# Mutating a minibinder against a DinB family protein

The target is a DinB family protein from a Chloroflexota bacterium, possibly one domain of it. Its site is a largely helical surface bordered by loops, with aromatic, polar and charged side chains.

Target sequence: MADTNLAAALAKFTDRVLRWTAQSMEDLSQDEVHFRTYDGQNCIGFEAWHIARTADNLIHFAFEREQPIWMSRNLFEEWGLPKVDQGTGTSYDEVSSWVFPDGATIAGYLNDVADVIVPRIADMTPEYLDSITRIVPQGELPKWEIIGQVIINHSNNHLGQINVGRSMQGKEGLGF

The starting minibinder has 79 residues and meets the site with two helices: SESELEAFEKMEKLWRALERFVERAARDYAENNDDLDEETLQEFVKALFRAQDKIYDAFEEAFEEFMREEDDDDDDDDQ

Nothing here is measured: every structure is predicted, and every binding outcome is inferred from those predictions. Each variant is made from, and compared with, the best design so far, called the template. All mutations are in the binder.

## E23Q

E23, in the first helix, rests against target S167. What does E23Q do to predicted binding strength?

It decreases. The variant has no reliable pose, and the old contact does not explain why the charge should matter.

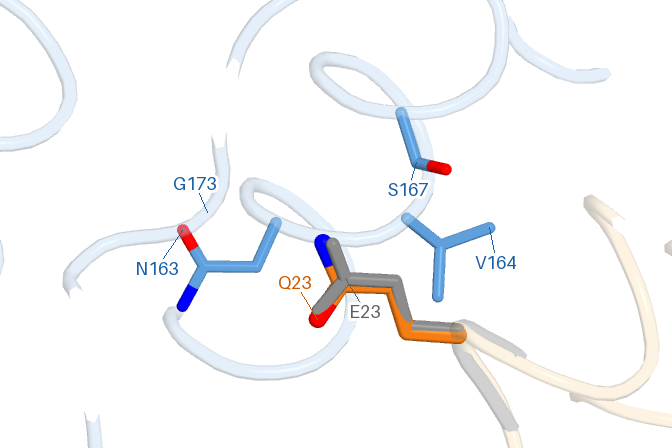
E23Q near target N163, V164 and S167, with the old side chain gray, the new one orange and target residues blue. The close-ups each come from a single predicted structure, whose polar contacts are dashed; the description keeps to bonds found in a majority of the models.

## E12T

E12, in the first helix, lies against target F13 and W20 and forms a salt bridge with target R16. How does E12T fare against the template?

It is predicted to fare worse, with no dependable pose. Threonine may be too short to cover this patch, and it suits helices poorly.

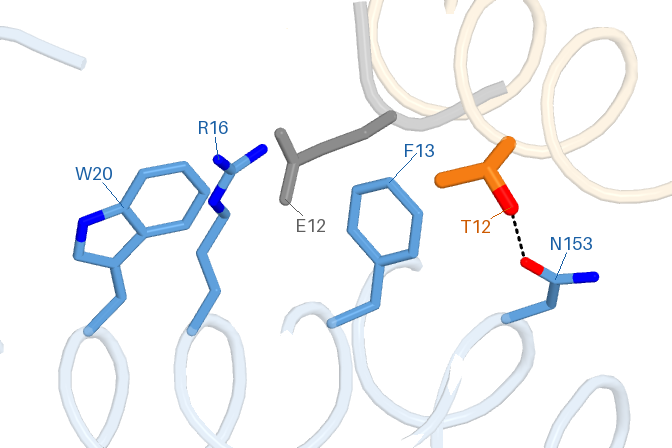
E12T beside target F13, R16 and W20.

## E12Y, E19S and Q42I

E12 meets target F13, R16 and W20. E19 hydrogen-bonds to target N163, and Q42 to the backbone of target D39. Do these mutations make the binder less sticky?

Yes, far less, by prediction, and its placement becomes uncertain. Losing polar partners on both helices may contribute, but no single mutation can be blamed.

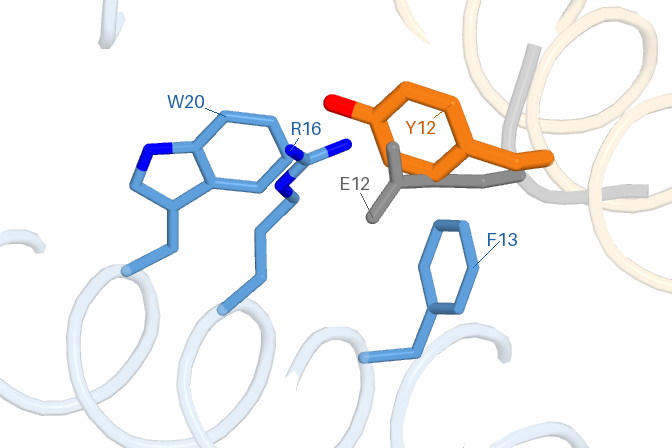
E12Y beside target F13, R16 and W20.

## E4L, F49Y and E60Q

E4 touches target L6 and sits near the like-charged target D3. In the second helix, F49 nestles among target T37, Y38, Q41, Q161 and V164, while E60 meets target Q149. Would these mutations loosen the hold?

No, the predicted hold tightens, and this variant becomes the template. L4 keeps the contact with target L6 without the repulsion, Y49 adds a hydrogen bond to target T37, and Q60 stays against target Q149. The first two changes look helpful, though neither is tested alone.

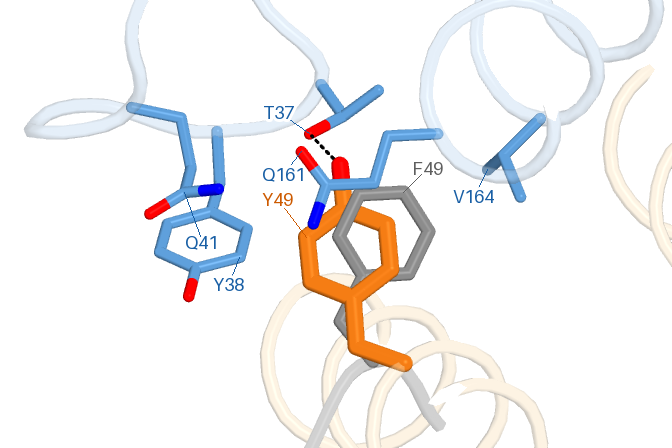
F49Y among target T37, Y38, Q41, Q161 and V164.

## D53I

D53, in the second helix, hydrogen-bonds to target N157. Does D53I weaken binding?

No, predicted binding looks about the same, and the template stays. I53 only grazes target N157, suggesting that the hydrogen bond is dispensable.

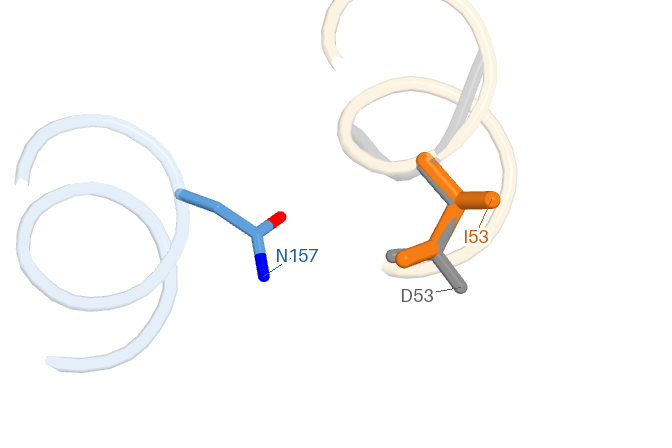
D53I beside target N157.

## A30L, Q52S and Q60L

A30 brushes target M168, Q52 hydrogen-bonds to the backbone of target G160, and Q60 leans on target Q149. Would this variant be preferred?

No, the template is predicted to bind far better, and the variant finds no convincing pose. Serine may be too short to reach the target backbone, though the leucines could also be responsible.

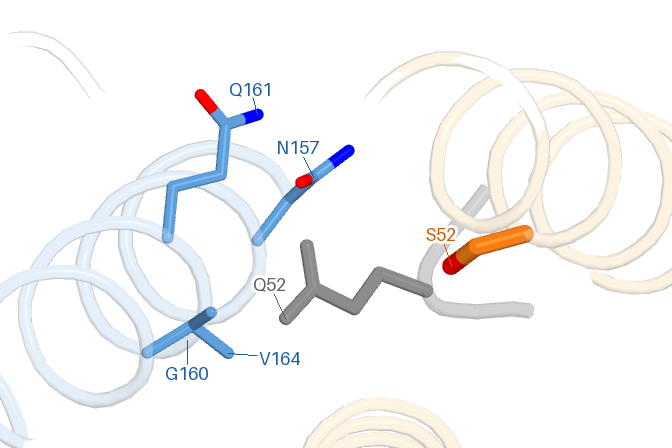
Q52S near target N157, G160, Q161 and V164.

## L5Q, K46L and F59H

L5 touches target A9, K46 lies on target Y38, and F59 meets target N153. How do these mutations affect binding strength?

Predicted strength falls sharply, leaving no trustworthy pose. Making two hydrophobic contact residues polar is one plausible cause.

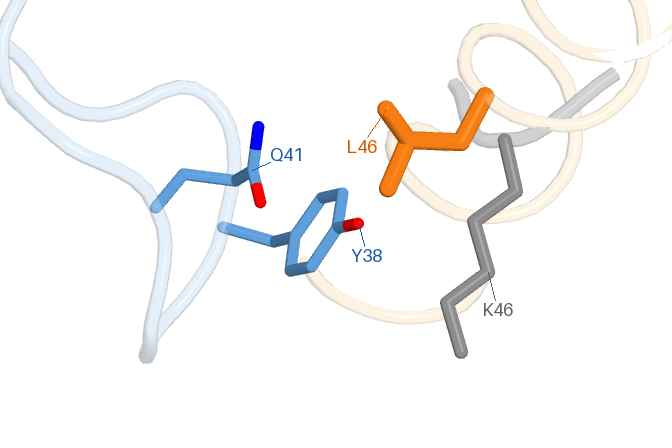
K46L near target Y38 and Q41, with the variant overlaid on the earlier design's pose.

## R68E

R68, late in the second helix, has no lasting contact with the target. How does R68E compare with the template?

It fares better in the prediction and becomes the template. E68 makes no lasting contact either, so the contacts do not explain the gain.

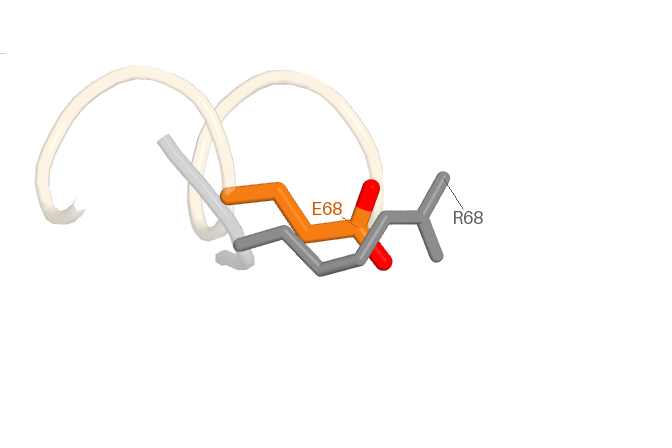
R68E, with no target residue near enough to draw.

## R20L, E38H and Y49L

R20 rests on target F176, and E38 sits near the like-charged target D39. Y49 hydrogen-bonds to target T37 and touches target Q41, Q161 and V164. Does the binder become less sticky with these mutations?

Yes, it is modelled as much less sticky, with no settled pose. Losing the tyrosine's ring and hydroxyl may outweigh any relief of repulsion, although the effects cannot be separated.

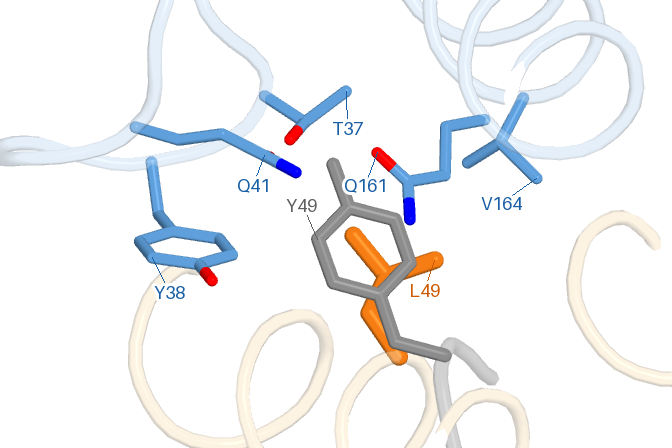
Y49L among target T37, Y38, Q41, Q161 and V164.

## A26I, A30L and Q52T

A26 grazes target V164, S167 and M168, and A30 also skims that methionine. Q52 bonds to the backbone of target G160. Would you expect these mutations to loosen the hold?

Yes, the predicted hold loosens. I26 reaches target M168, but L30 and T52 make no stable contact, and the binder's E19 and R20 leave target F176. Added bulk may shift the first helix, while threonine seems too short to replace glutamine.

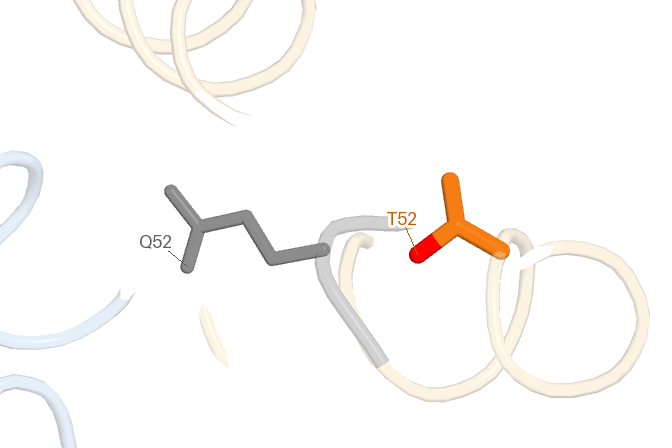
Q52T, with the old binder overlaid on the new pose and no target residue near enough to draw.

## E12F

E12 lies against target F13 and W20 and pairs with target R16. Does E12F weaken binding?

No, it strengthens predicted binding and is carried forward. F12 touches the same residues without the salt bridge, and the binder's W15 gains contacts with target W20 and L159. Given the threonine result, broad coverage of this aromatic patch probably matters more than charge. The earlier tyrosine came with other mutations, so it says little against a ring.

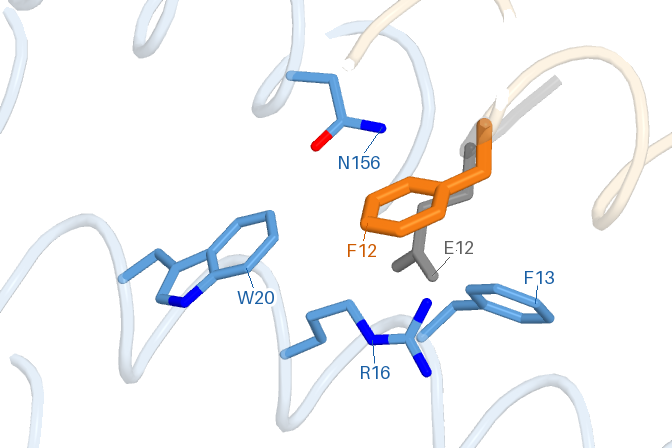
E12F beside target F13, R16, W20 and N156.

## R27A, L41K and F63H

R27 hydrogen-bonds to the backbone of target K171, L41 touches target M168, and F63 lies across target W144, E145, G148 and Q149. Is this variant preferable to the template?

No, the template binds far better by prediction, and the variant cannot be placed with confidence. Removing a hydrogen-bonding side chain and making two hydrophobic ones polar could each contribute.

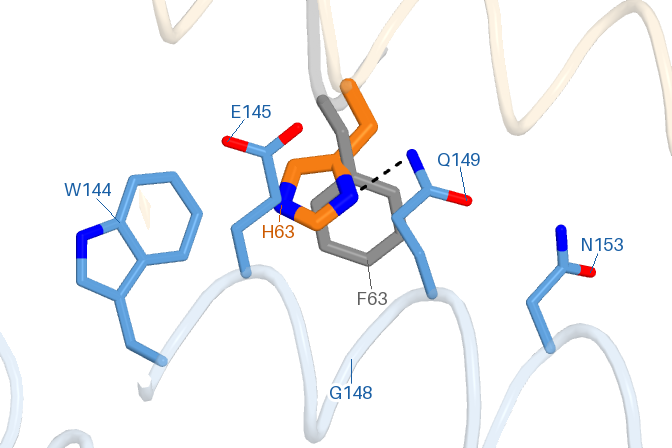
F63H beside target W144, E145, G148 and Q149.

## A26V

A26, in the first helix, sits against target S167. What is the impact of A26V on binding strength?

Computed strength drops steeply. V26 adds contact with target M168, yet the binder's L5 leaves target A9 and its W15 leaves target W20. As with isoleucine, a branched side chain may nudge the helix out of place.

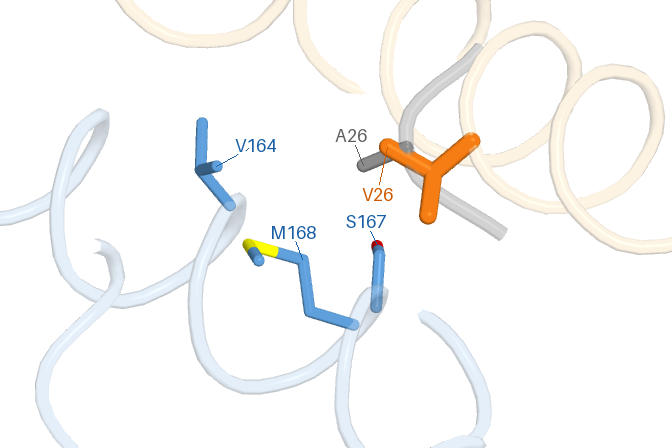
A26V beside target V164, S167 and M168.

## R16K, Q52Y and F59W

The binder's R16 touches target W20, Q52 bonds to the backbone of target G160, and F59 meets target N153. How does this variant fare?

It is predicted to fare far worse. K16 contacts target F176 instead, Y52 trades the backbone bond for one to target N163, and W59 stays on target N153. The binder's E19 and E23 lose contacts with target N163, suggesting that the tyrosine crowds them.

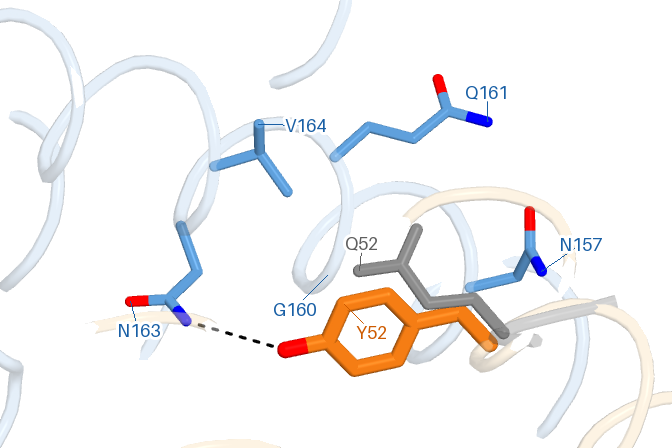
Q52Y near target G160, Q161, N163 and V164.

## A26E, Y49N and F66G

A26 touches target S167, Y49 bonds to target T37 beside target Y38, and F66 rests on target W144. Do these mutations reduce stickiness?

Yes, predicted stickiness falls greatly, and no reliable pose emerges. Crowding at position 26, a lost ring at 49 and a helix-weakening glycine at 66 are all possible causes.

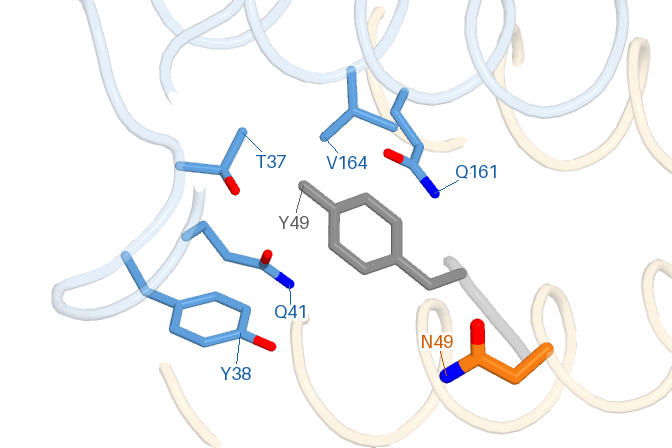
Y49N near target T37, Y38, Q41 and Q161, with the variant overlaid on the earlier design's pose.

## Y56F

Y56, in the second helix, hydrogen-bonds to target Q149 and lies against target N153, H154 and N157. Would Y56F loosen the hold?

No, the expected hold is essentially unchanged, and the template stays. F56 loses the bond to target Q149 but keeps the packing, so the hydroxyl appears optional.

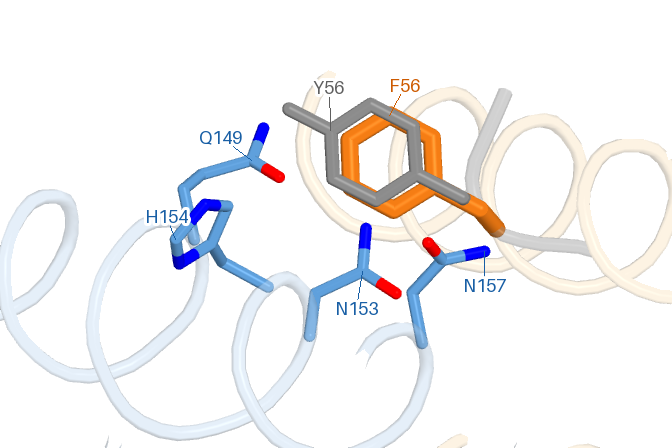
Y56F beside target Q149, N153, H154 and N157.

## V22L, A30V and F66I

V22 touches target V164, A30 touches target M168, and F66 touches target W144. Do these mutations weaken binding?

No, predicted binding strengthens, making this the template. V30 stays on target M168, while L22 and I66 have no persistent target contact. Valine may fit the methionine more snugly, but the contacts do not clearly explain the gain, and no mutation is isolated.

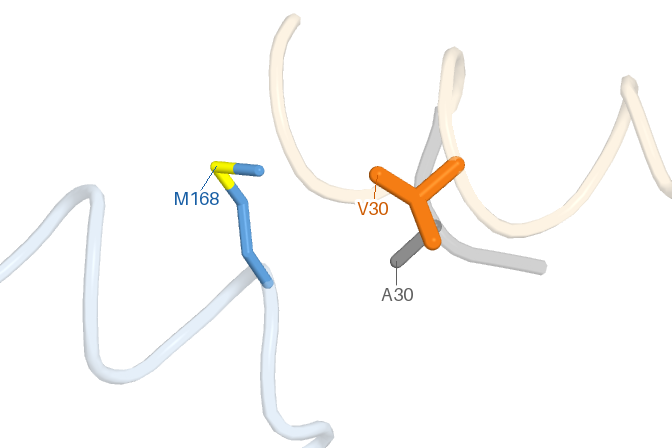
A30V beside target M168.

## The resulting design

The best design carries E4L, E12F, V22L, A30V, F49Y, E60Q, F66I and R68E. It is predicted to bind far better than the start, with a confidently modelled interface.

Final sequence: SESLLEAFEKMFKLWRALERFLERAARDYVENNDDLDEETLQEFVKALYRAQDKIYDAFQEAFEEIMEEEDDDDDDDDQ

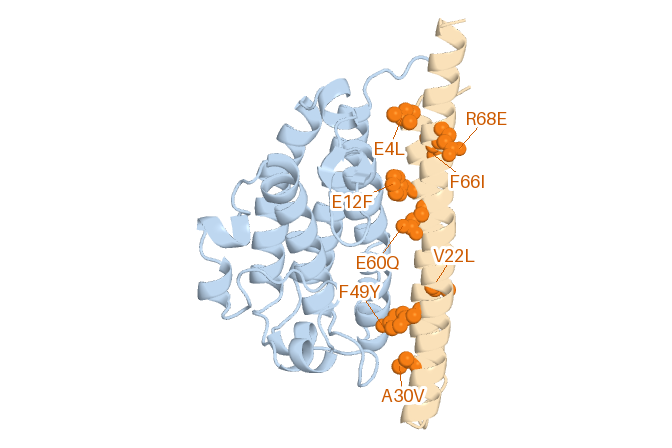
The final complex, with the target pale blue, the binder pale orange and side chains that differ from the start as orange spheres.

## What does this target want from a binder?

On the binder's first helix, the predictions favor phenylalanine at 12 against target F13, glutamate over glutamine at 23, and a small alanine at 26. On the second, they favor glutamate over arginine at 68, for reasons unknown. Either tyrosine or phenylalanine serves at 56, and aspartate or isoleucine at 53.

Combined mutations give weaker support for leucine at 4, valine at 30, tyrosine at 49 reaching target T37, and glutamine at 52 reaching the backbone of target G160. They also favor keeping hydrophobic residues at 5, 41, 59 and 63.

The predictions argue against threonine at 12, enlarging 26, shrinking 49 and replacing the glutamine at 52. An added contact is no guarantee of better predicted binding, especially when others are lost along the same helix.